A glutamate lying one helical turn from an arginine and a leucine sums up this site, where acidic, basic and greasy side chains sit close together. The target is a DUF465 domain-containing protein from Acidobacteriota, possibly just one domain of it, and the binder is a nanobody. All structures and binding outcomes here came from computation, and none was measured.

Target sequence: MKSAYERALEKLESSGIAAPQQDALDEDQRRRIEDERSRHQAKVAELEILHRKNLSADPAKRHQEEENYRAEKRRLSDRLESKIERIRRGD

Starting nanobody: QVQLQESGGGLVQAGGSLRLSCAASGRTSSIKVMGWFRQAPGKEREFVATVNWKSGNTVYADFVKGRFTLSRDNAKNMVYLQMNSLKPEDTAVYYCGASRLSILDFDEDDVDYWGQGTQVTVSS

Modelled complex:
Amino acid sequence: MKSAYERALEKLESSGIAAPQQDALDEDQRRRIEDERSRHQAKVAELEILHRKNLSADPAKRHQEEENYRAEKRRLSDRLESKIERIRRGD
Amino acid sequence: QVQLQESGGGLVQAGGSLRLSCAASGRTSSIKVMGWFRQAPGKEREFVATVNWKSGNTVYADFVKGRFTLSRDNAKNMVYLQMNSLKPEDTAVYYCGASRLSILDFDEDDVDYWGQGTQVTVSS
Repeated sequence: MKSAYERALEKLESSGIAAPQQDALDEDQRRRIEDERSRHQAKVAELEILHRKNLSADPAKRHQEEENYRAEKRRLSDRLESKIERIRRGD
Repeated sequence: QVQLQESGGGLVQAGGSLRLSCAASGRTSSIKVMGWFRQAPGKEREFVATVNWKSGNTVYADFVKGRFTLSRDNAKNMVYLQMNSLKPEDTAVYYCGASRLSILDFDEDDVDYWGQGTQVTVSS
């Protein structure tokens, strides 16, 4: 017996309206999201290693490296969120 | 904006060599890594090699390590891919890519700027 929620999802799909992604992710979408999170963690780890190698005793150069590191981490995070959103949409 | 222009592709017999070049122009100061990808007919674009712009450190895909050498000329904003011992399976369009990310183990989605590609055809 189907729930009222499941019937609503079927009605939306039959009318061409996609189901809400929060509740309707299939196993392939969840796997792809987990893969993307895993790749993201590996990229952040590499960036942290590079950051440590680029640290300087000169305070001005150290500050610039810290700013660069934060900017690159944010770019990686933004790309992950964009990839996850595309997967949720079914792209 | 950054523009990338590849050159040096062409037709070569198996066992031969080609040297690909990629020139970067525009706002190139933001580029941290440059490299090469390739796409054979009917296949996904795949990583070939990258180089860190300042350090010169390189990473190669497993399938091309030992046959290809990636180098850079910072003064000219150029990277080069020397391809030796070419095989028919190396036939593809080769794309130059550039990224604002410093990491070397990056994928297609981490590329910020793409060239138009240059065809490499290796005959048997």

Numbering runs sequentially along each chain, not by an antibody scheme. Residues numbered 100 and above all belong to the nanobody's CDR3 loop, which made the starting contacts.

Leu101 lay against the target's Glu72, Arg75, Leu76 and Arg79, and Ile103 against its Lys43, Glu46 and Leu47. Ser102 hydrogen-bonded to the target's Glu72, and the backbone at Leu104 and Asp105 to its Glu46. Asp107, Asp109, Asp110 and Asp112 formed salt bridges among the target's Lys43, Arg79 and Lys83. Each step was built on the running best and compared with it.

Step 1, L101F, was predicted to impair binding. The phenylalanine kept leucine's contacts with the target's Glu72, Arg75 and Leu76 but lost Arg79, whose backbone hydrogen bond with the loop moved from Asp110 to Asp109. A rigid ring may fit less comfortably here and nudge the loop.

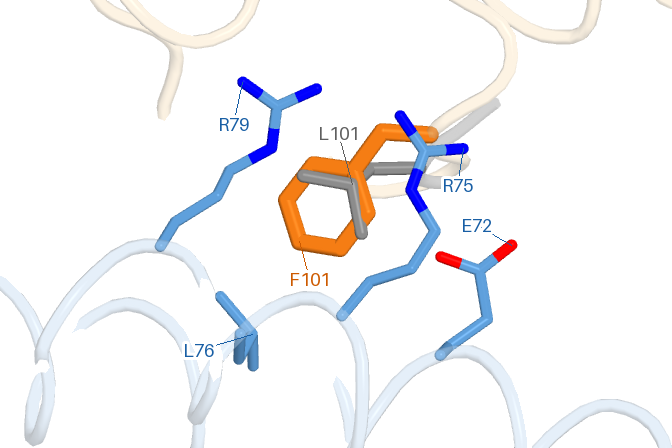
L101F near the target's Glu72, Arg75, Leu76 and Arg79, with the old side chain gray, the new one orange and target residues blue. Dashes in these pictures mark polar contacts in a single prediction; a bond that most other predictions lack is treated as absent in the text.

With D109Q+D110E in step 2, predicted binding was reduced, and the model could not place the nanobody reliably. Asp109 had paired with the target's Lys83, and Asp110 with Lys43 and Arg79. Glutamine drops a charge and both replacements lengthen the side chain, so either could have upset those pairings.

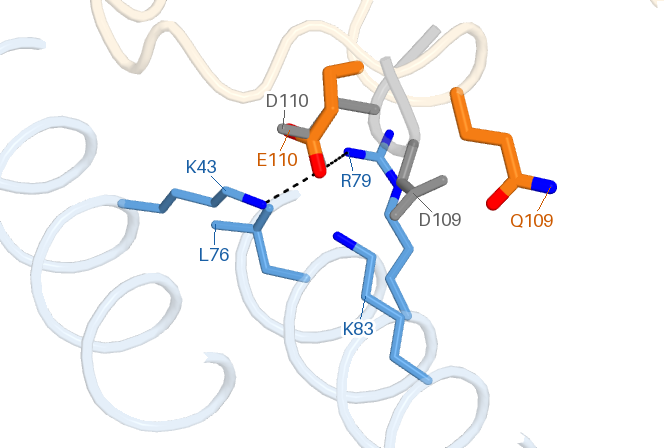
D109Q+D110E with the target's Lys43, Leu76, Arg79 and Lys83.

Step 3, I103N+D109I, gave a large predicted loss and no dependable pose. It put a polar amide where Ile103 had rested on the target's Leu47 and the stems of Lys43 and Glu46, and a hydrocarbon where Asp109 had met Lys83. Both look like mismatches, but their effects could not be separated.

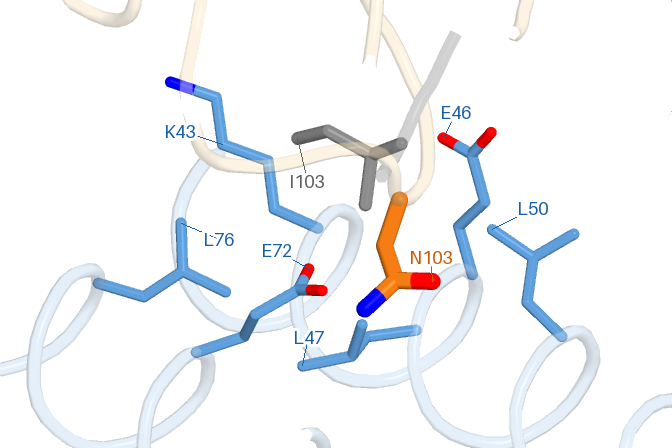
I103N, overlaid on the earlier design's pose, with the target's Lys43, Glu46, Leu47, Leu50, Glu72 and Leu76.

S102Y, in step 4, was expected to hurt badly. Serine had made both side-chain and backbone hydrogen bonds to the target's Glu72. The variant had no trustworthy placement, but a broad, stiff ring plausibly could not keep that geometry.

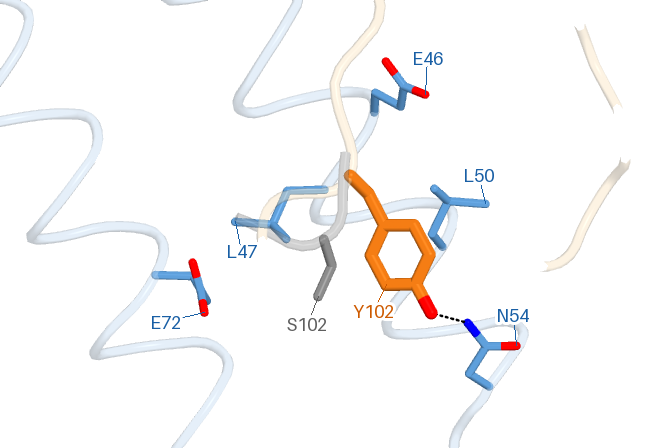
S102Y with the target's Glu46, Leu47, Leu50, Asn54 and Glu72.

Step 5, D105Y+D109Q+D110Q, was predicted to bind more weakly, with its position on the target uncertain. Removing Asp105 took away a negative charge near the target's Glu46, but the glutamines also removed the charges that had paired with Lys43, Arg79 and Lys83. That cost may have outweighed any relief.

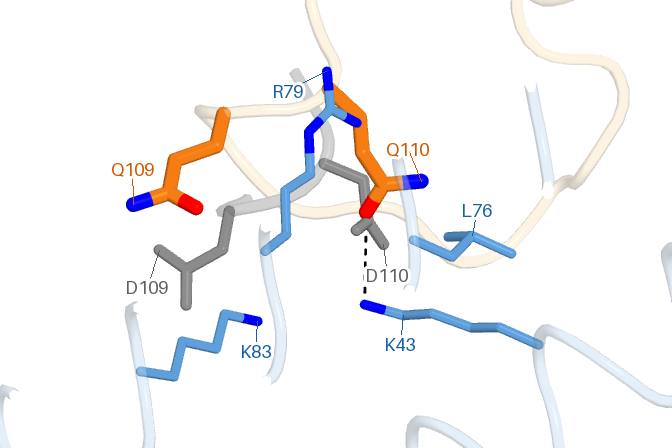
D109Q+D110Q with the target's Lys43, Leu76, Arg79 and Lys83.

For L101G+D109T in step 6, predicted binding was essentially unchanged. Glycine gave up most of leucine's packing and only grazed the target's Glu72 and Arg75. Thr109 replaced the Lys83 salt bridge with a hydrogen bond and added a backbone bond to Arg79. The target's Arg75 lost its packing with Arg100 but gained a backbone bond with Asp110. These exchanges may have cancelled out, and the starting design remained the running best.

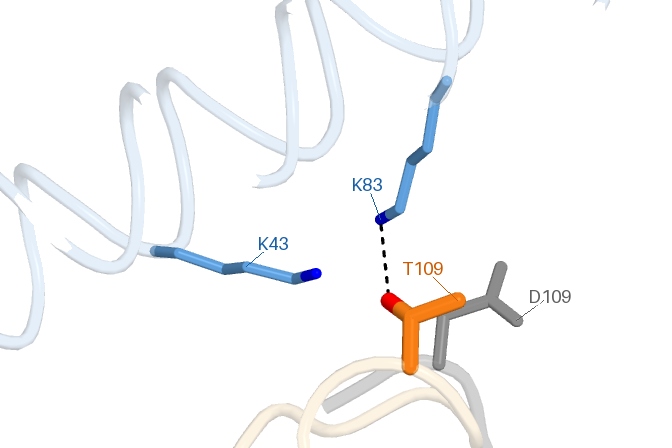
D109T with the target's Lys43 and Lys83.

Step 7, S102R+D105N, was predicted to bind more tightly. Where serine had engaged only the target's Glu72, arginine formed salt bridges to Glu65 and Glu72 and laid its long stem against Leu47 and Leu50. Asn105 kept the backbone hydrogen bond to the target's Glu46 without setting one acid beside another. Both replacements suit these acidic surroundings, though neither was tested alone. The pair was carried forward.

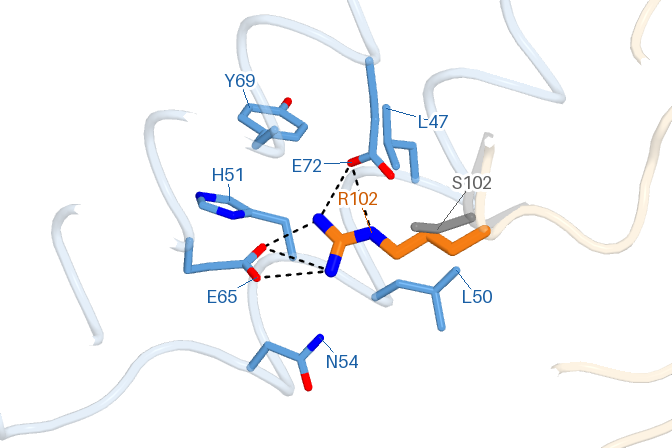
S102R with the target's Leu47, Leu50, His51, Asn54, Glu65, Tyr69 and Glu72.

In step 8, R102L+I103L+D107T was predicted to impair binding severely, and no reliable complex emerged. Leu102 could not reproduce arginine's salt bridges, nor Thr107 those of Asp107 with the target's Lys43 and Lys83, while the side chain facing its Leu47 changed shape. Losing charge pairs in both the acidic and basic parts of the site is a likely explanation.

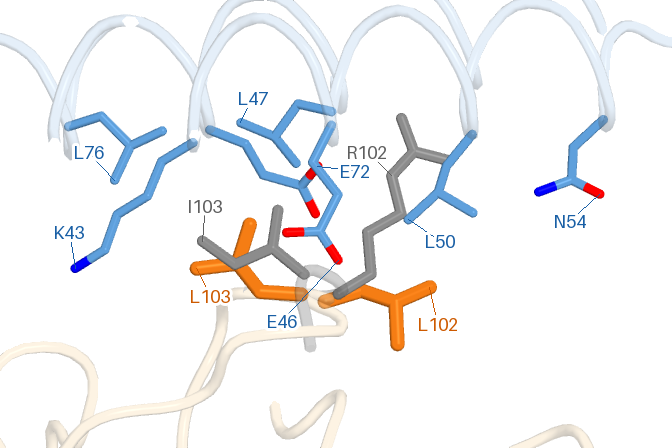
R102L+I103L with the target's Lys43, Glu46, Leu47, Leu50, Asn54, Glu72 and Leu76.

Step 9, K32N+D110Y, left predicted binding about level. The nanobody's position 32, in CDR1, had no lasting target contact either way. Tyr110 traded aspartate's salt bridges for packing against the target's Lys43, Leu76 and Arg79, and its backbone bond moved from Arg79 to Arg75. Arg102 gained a backbone bond to the target's Glu72 but left Leu47 and Leu50. Gains and losses apparently balanced, and the pair was not kept.

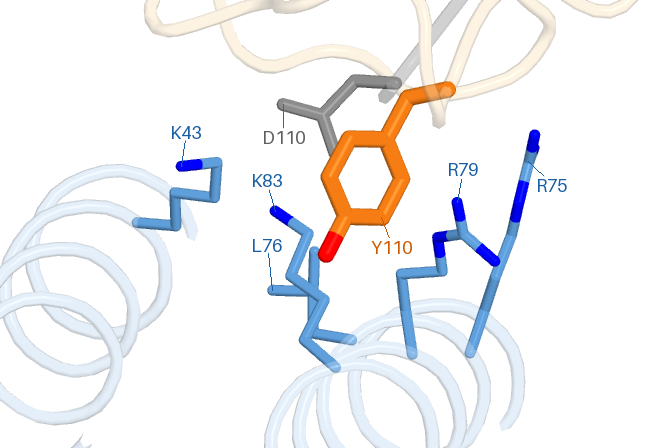
D110Y with the target's Lys43, Arg75, Leu76, Arg79 and Lys83.

L104H+D110W+D112Y produced a predicted loss in step 10, and the pose shifted. His104 retained the backbone bond to the target's Glu46. Trp110 lay against Lys43, Leu47 and Leu76, while Tyr112 packed on Glu72 and Arg75 and hydrogen-bonded to Glu72. The salt bridges of both aspartates were gone. New ones, from Arg100 to the target's Glu72 and from Asp109 to its Lys43, apparently did not compensate.

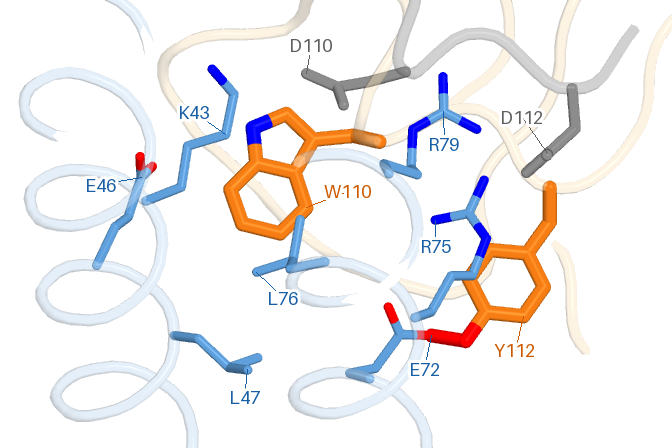
D110W+D112Y with the target's Lys43, Glu46, Leu47, Glu72, Arg75, Leu76 and Arg79.

Predicted binding fell sharply with N105R+D109N+D110T in step 11, and the model settled on no convincing pose. Asn105 had bonded to the target's Glu46 through its backbone, so the arginine's effect is unclear. The other replacements removed the acids facing Lys43, Arg79 and Lys83, and their small polar side chains probably offered little packing in return.

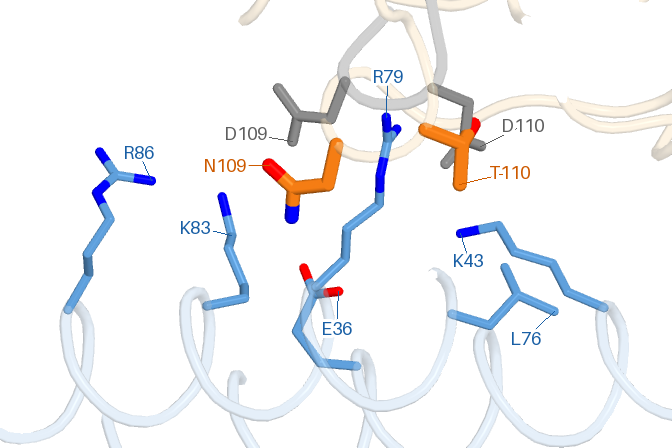
D109N+D110T with the target's Glu36, Lys43, Leu76, Arg79, Lys83 and Arg86.

Step 12, W53R+F106V+D110Y, was expected to help. Tyr110 again exchanged salt bridges for packing on the target's Lys43, Leu76 and Arg79, with a backbone bond to Arg75. Lysine and arginine have long hydrocarbon stems that can support a ring. Val106 just brushed the target's Lys43, where phenylalanine had made no stable contact, and the nanobody's position 53, in CDR2, had none before or after. Since D110Y also appeared in the neutral step 9, it cannot take the credit alone. All three replacements entered the running best.

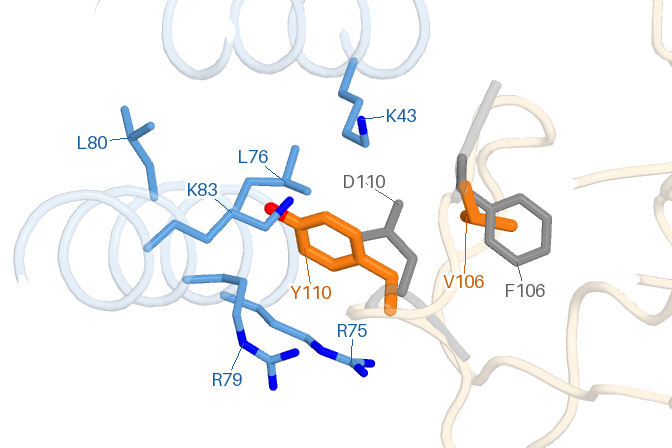
D110Y+F106V with the target's Lys43, Arg75, Leu76, Arg79, Leu80 and Lys83.

I103F, in step 13, was expected to hurt. The ring kept isoleucine's contacts and also reached the target's Leu50 and Leu76. However, Leu104 and Asn105 lost their backbone bonds to the target's Glu46, and Asp107 lost its salt bridge to Lys43. The extra bulk seems to have bought packing by displacing the neighboring stretch of loop.

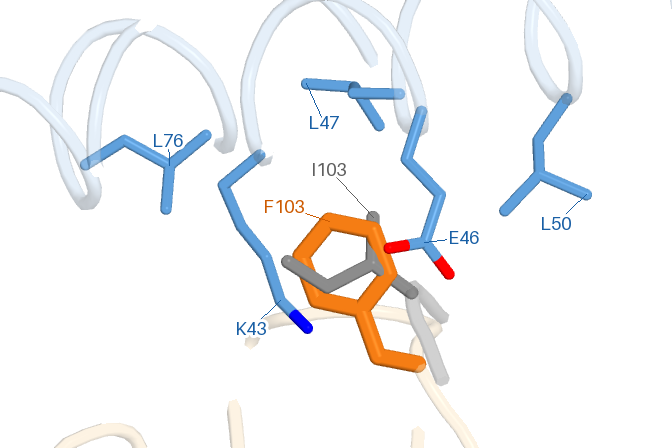
I103F with the target's Lys43, Glu46, Leu47, Leu50 and Leu76.

Step 14, K32N alone, gave a predicted gain and was carried forward. Neither lysine nor asparagine at this nanobody position held a contact with the target. Arg102 gained a backbone bond to the target's Glu72 and lost its packing on Leu47, much as in step 9. An indirect effect on CDR3 is possible, but the contacts do not really explain the result.

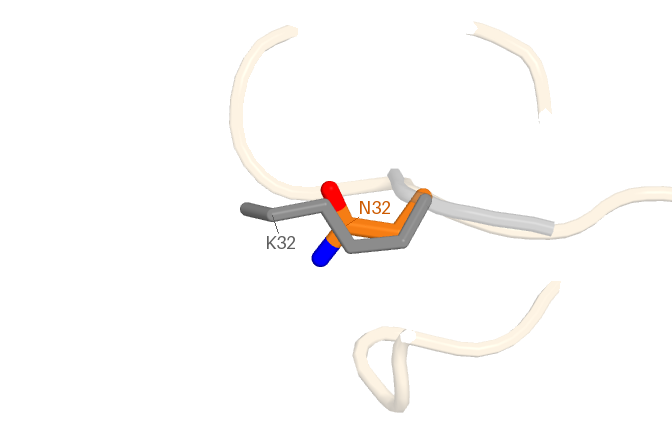
K32N in the nanobody, with no target residue close enough to be drawn.

R102K was predicted to bind more weakly in step 15. Lysine kept the packing and backbone bond at the target's Glu72 but lost the Glu65 and Glu72 salt bridges and the Leu50 contact. New packing by Ile103 on the target's Leu76 and by Asn105 on its Lys43 was apparently not enough. Positive charge alone seems insufficient here, probably because arginine's longer reach and broad tip let it span both glutamates.

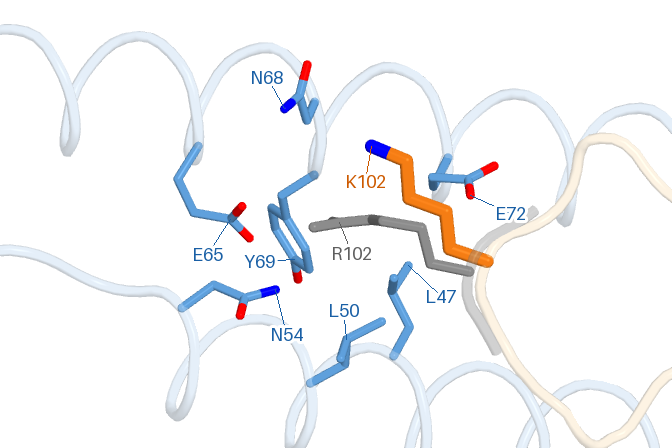
R102K with the target's Leu47, Leu50, Asn54, Glu65, Asn68, Tyr69 and Glu72.

Step 16, I103E+D107G, brought a large predicted loss, leaving the binding mode unresolved. Glutamate would put a negative charge against the target's Leu47 and beside Glu46, where isoleucine had packed. Glycine removed the side chain that bridged its Lys43 and Lys83. Either could be costly.

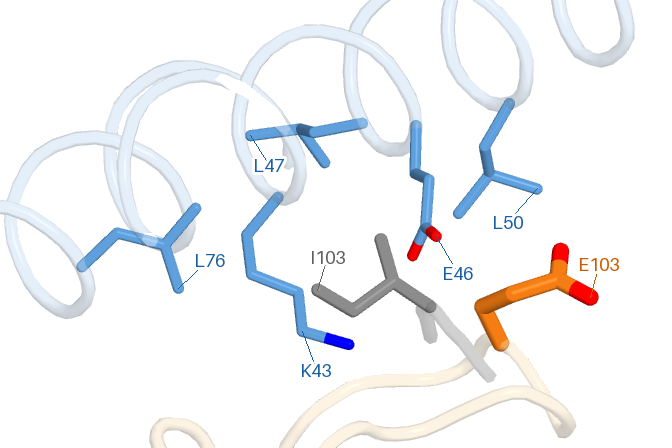
I103E with the target's Lys43, Glu46, Leu47, Leu50 and Leu76.

With I103L in step 17, predicted binding was reduced. Leucine retained the contacts with the target's Lys43, Glu46 and Leu47 and added Leu76, so the contacts do not account for the loss. Isoleucine's branch close to the backbone may fit better or hold the loop more firmly.

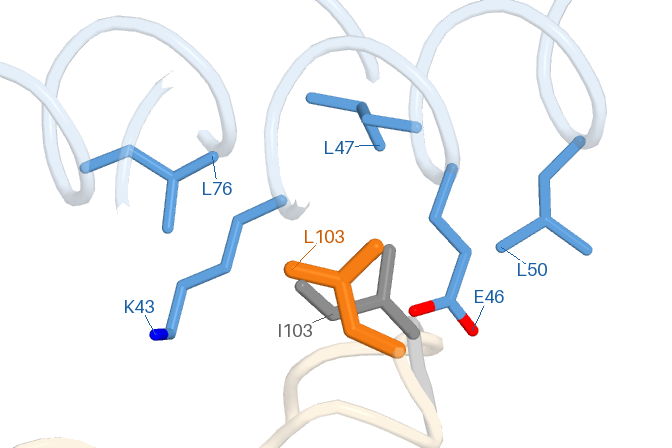
I103L with the target's Lys43, Glu46, Leu47, Leu50 and Leu76.

Step 18, R100N+I103N+D109Q, was predicted to weaken binding greatly and yielded no credible placement. Asn100 removed a positive charge near the target's Arg75, which might have been useful in isolation. But Asn103 again made a hydrophobic contact polar, and Gln109 gave up the charge paired with the target's Lys83. These probably masked any benefit.

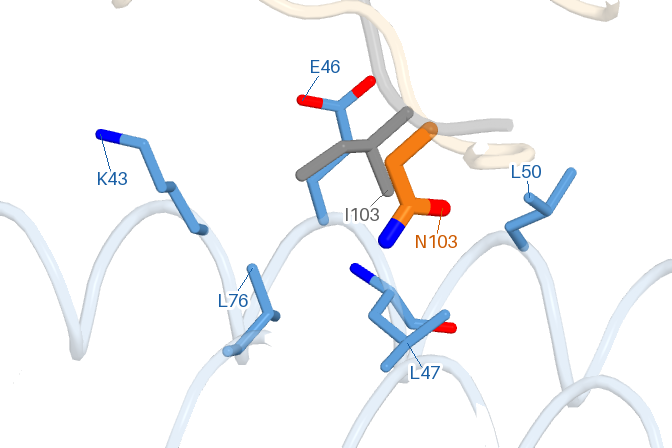
I103N, superimposed on the earlier design's pose, with the target's Lys43, Glu46, Leu47, Leu50 and Leu76.

The overall best design came from step 14 and carried K32N+W53R+S102R+D105N+F106V+D110Y. It was predicted to bind far more tightly than the start, with moderate confidence in the modelled interface.

Final nanobody: QVQLQESGGGLVQAGGSLRLSCAASGRTSSINVMGWFRQAPGKEREFVATVNRKSGNTVYADFVKGRFTLSRDNAKNMVYLQMNSLKPEDTAVYYCGASRLRILNVDEDYVDYWGQGTQVTVSS

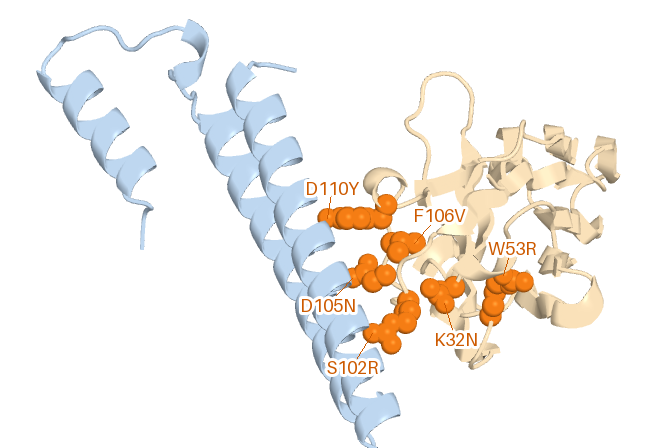
The whole final complex, with the target pale blue, the nanobody pale orange and side chains that differ from the start as orange spheres.

For this target, the predictions favor a CDR3 that matches each patch in both charge and shape. The clearest preferences are arginine at 102, spanning the target's Glu65 and Glu72 while resting on Leu50, and isoleucine at 103, against its Lys43, Glu46 and Leu47. The backbone at 104 and 105 should stay bonded to the target's Glu46, and neutral asparagine at 105 appears to suit that neighbor.

Toward the target's Lys43, Arg75, Arg79 and Lys83, the favored design keeps aspartates at 107, 109 and 112, although these were only replaced in combinations and threonine at 109 was tolerated in one. Position 110 can trade its charge for a tyrosine that packs on the target's Leu76 and the nearby basic side chains. Asparagine at the nanobody's position 32 was favored in the final background for reasons that remain unclear.

The predictions argue against aromatic rings at 101, 102 or 103, lysine in place of Arg102, even leucine in place of Ile103, and probably polar residues at 103 or the removal of several loop acids at once. Touching more of the target was no guarantee of better predicted binding.